Scientist: A tryptophan on a strand, with a second tryptophan and a methionine nearby, marks this site on the TIGR03067 domain-containing protein of Methylocella silvestris.

The target is: MGGISKKPAAGGASELEGVWKVKDSVGEEFEITLGADGTARATLDEDMSGPWTREGDAAVIVWKSGWTTKIFKEGDVYKKTAYRKGQALDTAPVNSSAAEKIG

The starting antibody Fv is: VH: EVQLLESGGGLVQPGGSLRLSCAASGFTINNYFMAWVRQAPGKGLEWVSLLSKGSDNSYYADSVKGRFTISRDNSKNTLFLQMNRLRVEDTAVYFCVRADRMFSLILELWGRGTLVTVSS VL: DIQMTQSPSTLSASVGDRVTMTCRASQTVYRSLAWYQQKPGKAPKLLIYQADILQSGIPSRFSGSGSGTEFTLTISSLQPDDVATYYCQQSQSGVTFGLGTKVEIK

Colleague: Every structure and binding effect here is computed, not measured. HC and LC mark the binder's heavy and light chains, each numbered sequentially. Each variant is built on the best design so far, the reference, and compared with it.

Scientist: Would HC p.Asn31Ser/p.Phe33Tyr outcompete the starting design?

Colleague: Yes, it is predicted to, and it becomes the reference. In CDR-H1, neither residue at 31 makes steady contact, while Tyr33 newly grazes target Leu44. Three polar links to target Glu28 disappear, so the contacts don't explain the gain.

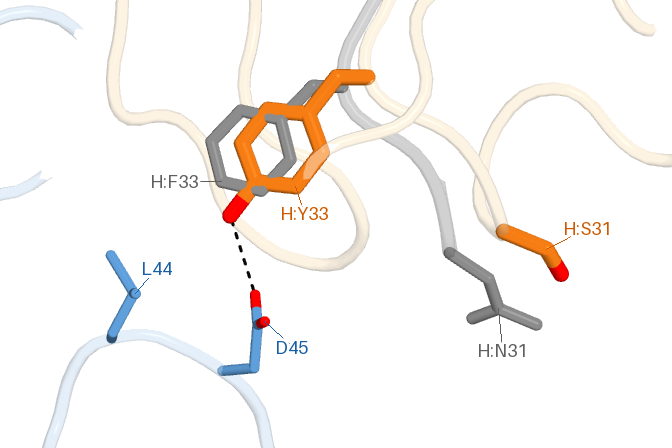
HC p.Asn31Ser/p.Phe33Tyr is shown with old side chains gray, new ones orange, and target Leu44 and Asp45 blue. These views use one predicted model apiece and draw its polar contacts as dashes; the discussion ignores those that don't recur across predictions.

Scientist: Does HC p.Ser52Thr/p.Asn57Lys leave the target more firmly bound?

Colleague: No, about as firmly, by prediction. Neither CDR-H2 position holds the target steadily in this reference. Thr52 adds no contact, and Lys57 only brushes target Glu28 despite their opposite charges.

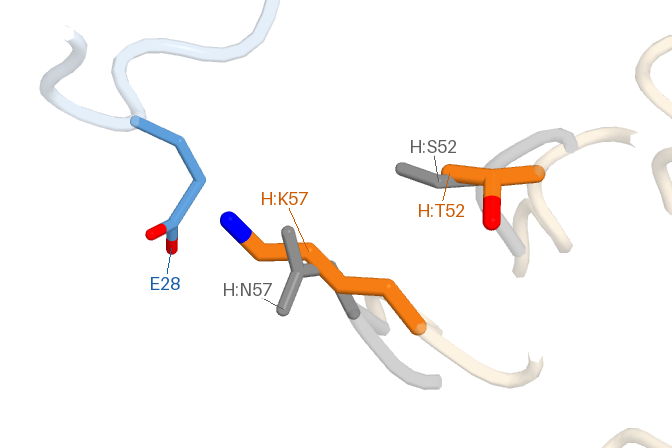
HC p.Ser52Thr/p.Asn57Lys is shown with target Glu28.

Scientist: What's the binding outcome of HC p.Ser52Thr/p.Gly54Asn?

Colleague: No meaningful predicted shift. HC Thr52, one methyl larger than serine, now rests against target Glu28, and HC Asn54 skims target Leu44 and Asp45. Despite these new contacts, the reference stays.

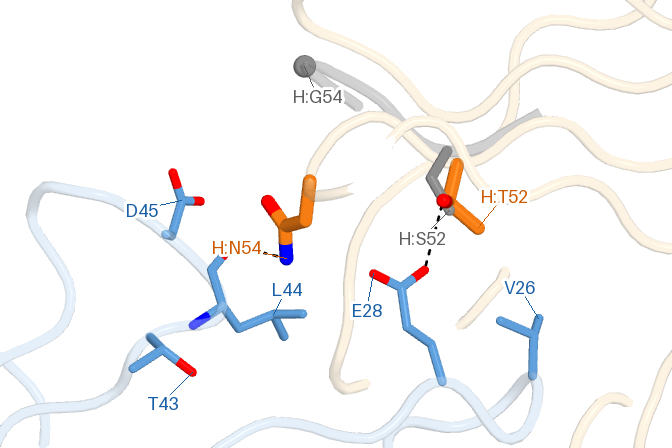
HC p.Ser52Thr/p.Gly54Asn is shown with target Glu28, Leu44 and Asp45, the old binder overlaid on the new pose.

Scientist: Is HC p.Leu50Phe/LC p.Arg31Tyr harmful or helpful?

Colleague: Very harmful, the prediction suggests. In the reference, HC Leu50 lies against target Val26, while LC Arg31 in CDR-L1 hydrogen-bonds to the backbone of target Ala92, Pro93 and Val94. The variant cannot be placed reliably, so what either new ring does is unknown.

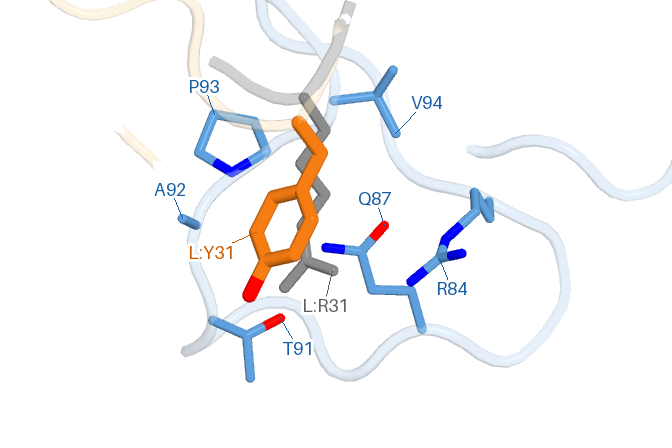
LC p.Arg31Tyr is shown with target Arg84, Ala92, Pro93 and Val94.

Scientist: Is it true that HC p.Leu50Ser/LC p.Arg31Pro binds more poorly than the reference?

Colleague: Yes, far more poorly in the prediction, again with no trustworthy pose. Serine offers target Val26 less nonpolar surface, and proline lacks the amide hydrogen used in backbone pairing, but both explanations are inferences.

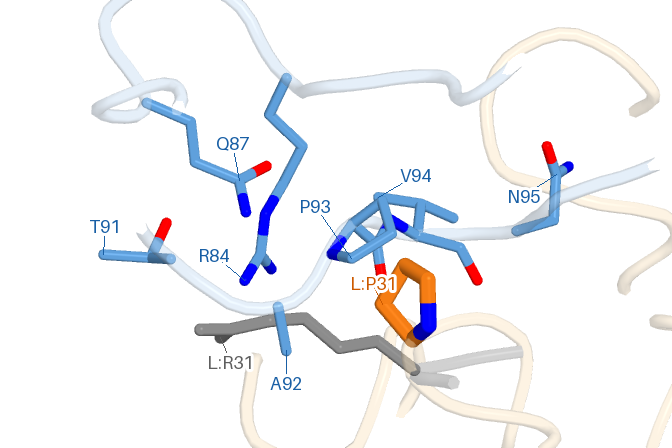
LC p.Arg31Pro is overlaid on the earlier pose, with target Ala92, Pro93 and Val94.

Scientist: Is HC p.Leu50Met/LC p.Ser93Thr likely to strengthen binding?

Colleague: No, it is predicted to be neutral. HC Met50 keeps leucine's contact with target Val26, suggesting that another flexible hydrophobic side chain suits this spot. LC Thr93, like serine, hardly reaches target Ser25.

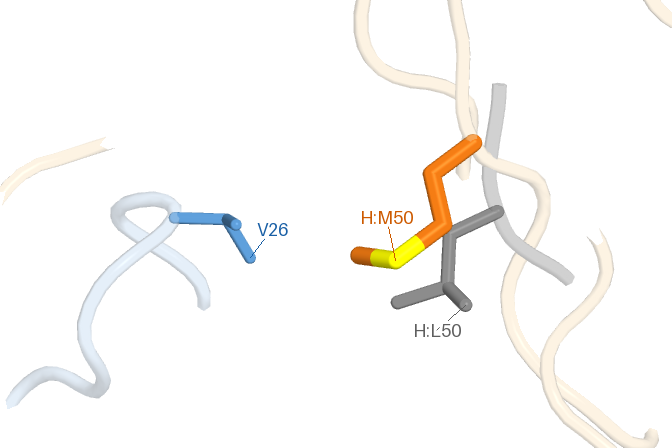
HC p.Leu50Met is shown with target Val26.

Scientist: Would HC p.Tyr33Pro/LC p.Arg31Pro outcompete the reference?

Colleague: No, it is expected to lose heavily. It replaces HC Tyr33, which grazes target Leu44, and the backbone-paired LC Arg31. The prolines may distort both loops, but no dependable structure emerges to check.

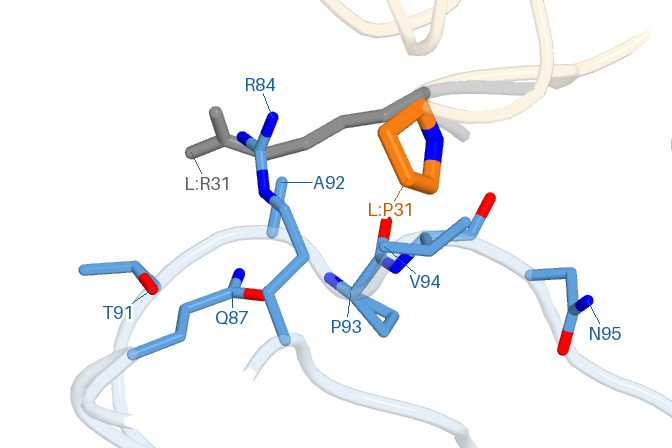
LC p.Arg31Pro is superimposed on the earlier pose, with target Arg84, Pro93 and Val94.

Scientist: I'm curious whether HC p.Arg101Gly/LC p.Ile53Val holds the target more firmly.

Colleague: Yes, more firmly as modelled, and both substitutions carry forward. In CDR-H3, Arg101's salt bridge to target Asp24 goes, but Gly101 and Leu105 each gain a backbone hydrogen bond to target Ser25. Glycine may let the loop settle closer. LC Val53 keeps isoleucine's contact with target Arg84, and its share of the gain is unknown.

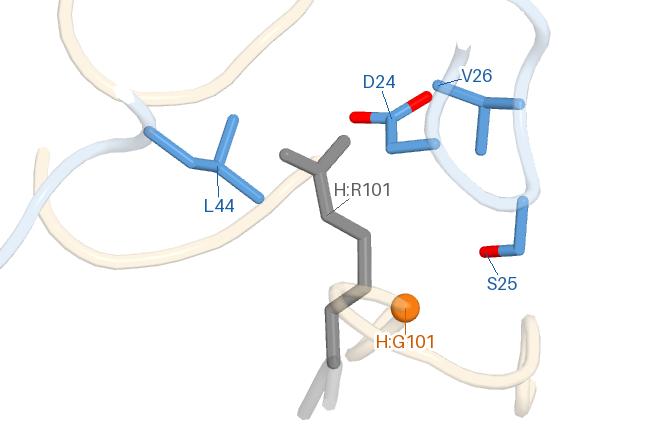
HC p.Arg101Gly is shown with target Asp24, Ser25 and Val26.

Scientist: What's the binding outcome of HC p.Tyr59His/p.Ser104Arg?

Colleague: A predicted reduction. HC His59 turns glancing contacts into packing against target Val26 and Glu28, and hydrogen-bonds to the latter. However, HC Arg104 only brushes target Trp67, and HC Leu105 loses its hold on target Ser25 and Val26. Replacing a small serine with arginine may unsettle CDR-H3.

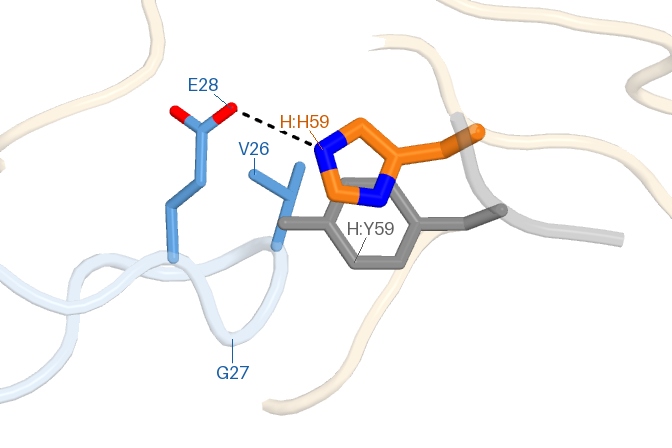
HC p.Tyr59His is shown with target Val26, Gly27 and Glu28.

Scientist: Is HC p.Ser104Asp/LC p.Arg31Gly harmful or helpful?

Colleague: Markedly harmful to predicted binding. LC Gly31 retains the backbone pairing with target Pro93 and Val94, but loses arginine's packing there and its bond to target Ala92. HC Asp104 moves against target Val94, while HC Lys53 loses its salt bridge to target Asp45. Backbone pairing alone may be insufficient, or the new charge may be costly.

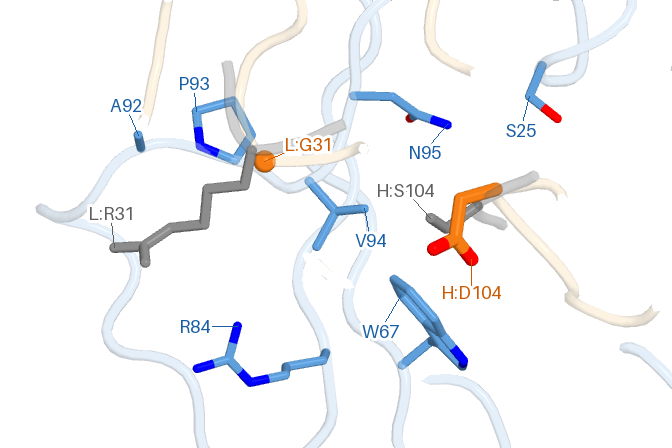
HC p.Ser104Asp/LC p.Arg31Gly is shown with target Trp67, Ala92, Pro93 and Val94.

Scientist: Is it true that HC p.Gly54Asn/p.Asn57Arg binds more poorly than the reference?

Colleague: No, it is predicted to bind more strongly, and becomes the reference. HC position 54 still makes no steady contact. HC Arg57 lies against target Glu28, without the hydrogen bond that Asn57 makes in the outgoing reference. Positive charge may suit this acidic patch, but the earlier variant with lysine there comes out level, so the cause is uncertain.

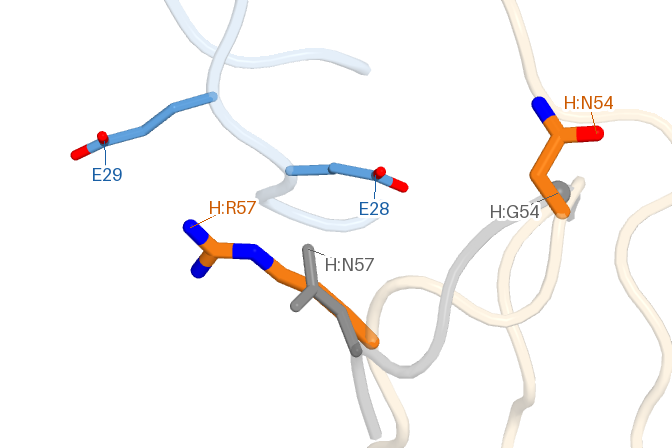
HC p.Gly54Asn/p.Asn57Arg is shown with target Glu28 and Glu29.

Scientist: Is HC p.Phe103Ile/LC p.Val53Tyr likely to strengthen binding?

Colleague: No, computed binding weakens sharply. HC Phe103 spans target Met48, Trp63 and Trp67, whereas isoleucine reaches only Trp67, though the backbone bond to target Asn95 survives. A broad ring probably fills this hydrophobic patch better. LC Tyr53 also gives up valine's contact with target Arg84, so either substitution could contribute.

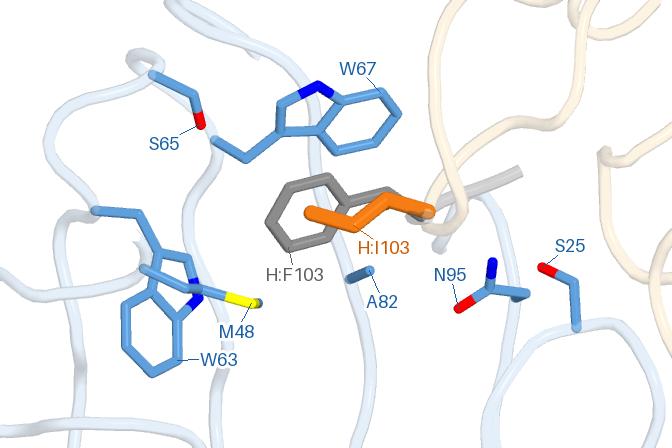
HC p.Phe103Ile is shown with target Met48, Trp63, Trp67 and Asn95.

Scientist: Would HC p.Ser104Arg/LC p.Ser32Gln outcompete the reference?

Colleague: No, it is predicted to fall far behind. Both longer side chains add packing, HC Arg104 on target Trp67 and LC Gln32 on target Val94 and Asn95. Yet LC Ser32's side-chain bond to the backbone of target Val94 goes, as do backbone bonds from HC Gly101 to target Ser25 and LC Arg31 to target Pro93. Bulk seems to disrupt the close fit.

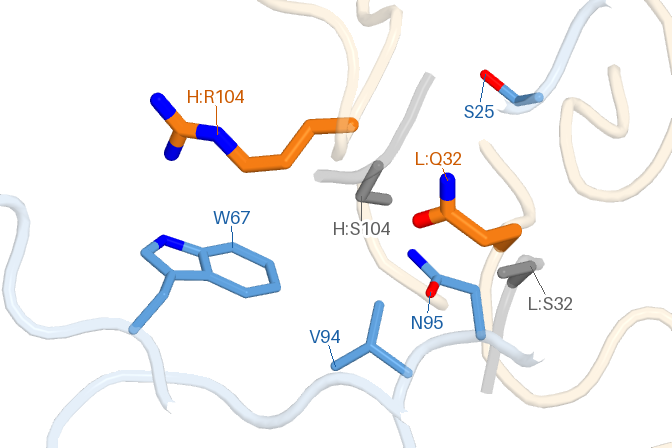
HC p.Ser104Arg/LC p.Ser32Gln is shown with target Ser25, Trp67, Val94 and Asn95.

Scientist: Does LC p.Tyr30Lys/p.Arg31Leu leave the target more firmly bound?

Colleague: No, much less firmly, by prediction. LC Lys30 loses tyrosine's contacts with target Pro93, Asn95 and Ser96. LC Leu31 touches target Arg84 without arginine's like charge, but it and LC Ser32 no longer pair with the target backbone. That loss probably outweighs any relief from repulsion.

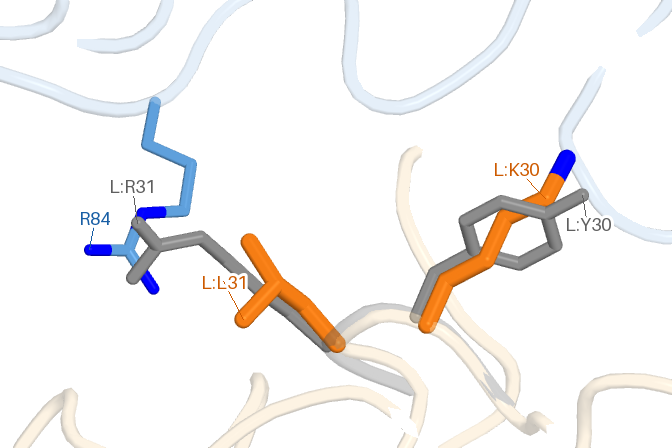
LC p.Tyr30Lys/p.Arg31Leu is shown with target Arg84, the old binder overlaid on the new pose.

Scientist: What's the binding outcome of HC p.Tyr33Phe/LC p.Tyr30Asp?

Colleague: A large predicted reduction. In this reference, HC Tyr33 hydrogen-bonds to target Asp24 and rests on target Val26. Phenylalanine, lacking the hydroxyl, does neither, and HC Gly101 loses its bond to target Ser25. LC Asp30 still contacts target Pro93 and Asn95 and trades packing for hydrogen bonds at target Ser96, apparently without making up the difference.

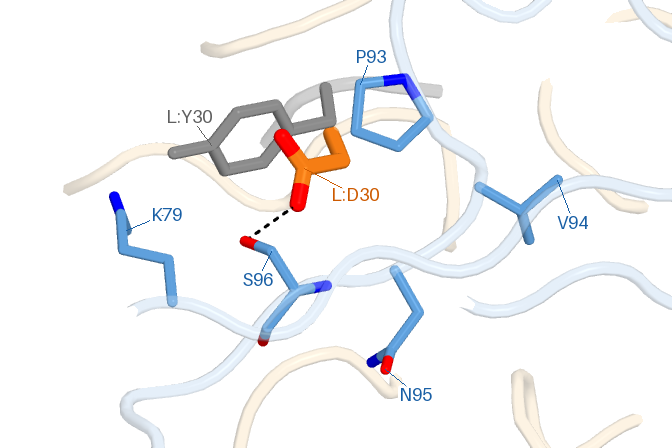
LC p.Tyr30Asp is shown with target Pro93, Asn95 and Ser96.

Scientist: Which design is best overall?

Colleague: The one carrying HC p.Asn31Ser/p.Phe33Tyr/p.Gly54Asn/p.Asn57Arg/p.Arg101Gly and LC p.Ile53Val. Its predicted binding is far better than the starting design's, with moderate confidence in the interface.

Its sequence is: VH: EVQLLESGGGLVQPGGSLRLSCAASGFTINSYYMAWVRQAPGKGLEWVSLLSKNSDRSYYADSVKGRFTISRDNSKNTLFLQMNRLRVEDTAVYFCVRADGMFSLILELWGRGTLVTVSS VL: DIQMTQSPSTLSASVGDRVTMTCRASQTVYRSLAWYQQKPGKAPKLLIYQADVLQSGIPSRFSGSGSGTEFTLTISSLQPDDVATYYCQQSQSGVTFGLGTKVEIK

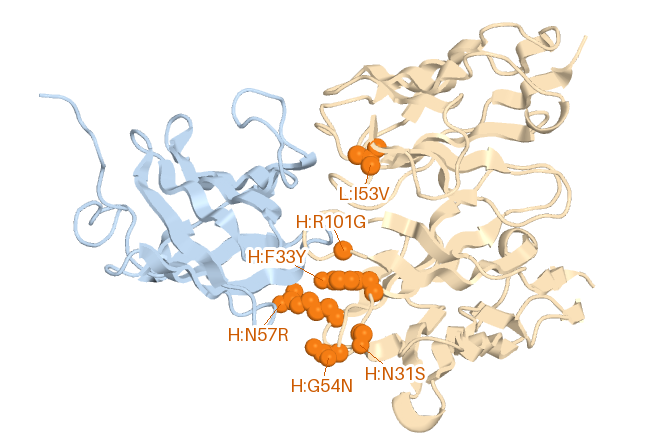
The final complex is shown with the target pale blue, the binder pale orange, and side chains that differ from the start as orange spheres.

Scientist: What does this target want from a binder?

Colleague: Because the substitutions come in pairs, single-position preferences are inferences. The predictions favor an aromatic HC Phe103 against target Met48, Trp63 and Trp67, and LC Tyr30, Arg31 and Ser32 along target Ala92 to Ser96, combining packing with backbone pairing.

Along target Asp24 to Glu28, they favor a hydroxyl-bearing ring at HC 33, leucine or methionine at HC 50, arginine at HC 57, and glycine at HC 101, whose backbone joins that of HC Leu105 in bonding to target Ser25. Beside target Arg84, they retain an acidic LC Asp52 and a compact hydrophobic residue at LC 53.

They disfavor replacing LC Arg31, putting charge at LC 30 or HC 104, and enlarging LC Ser32. Above all, avoid adding side-chain contacts at the expense of existing backbone hydrogen bonds.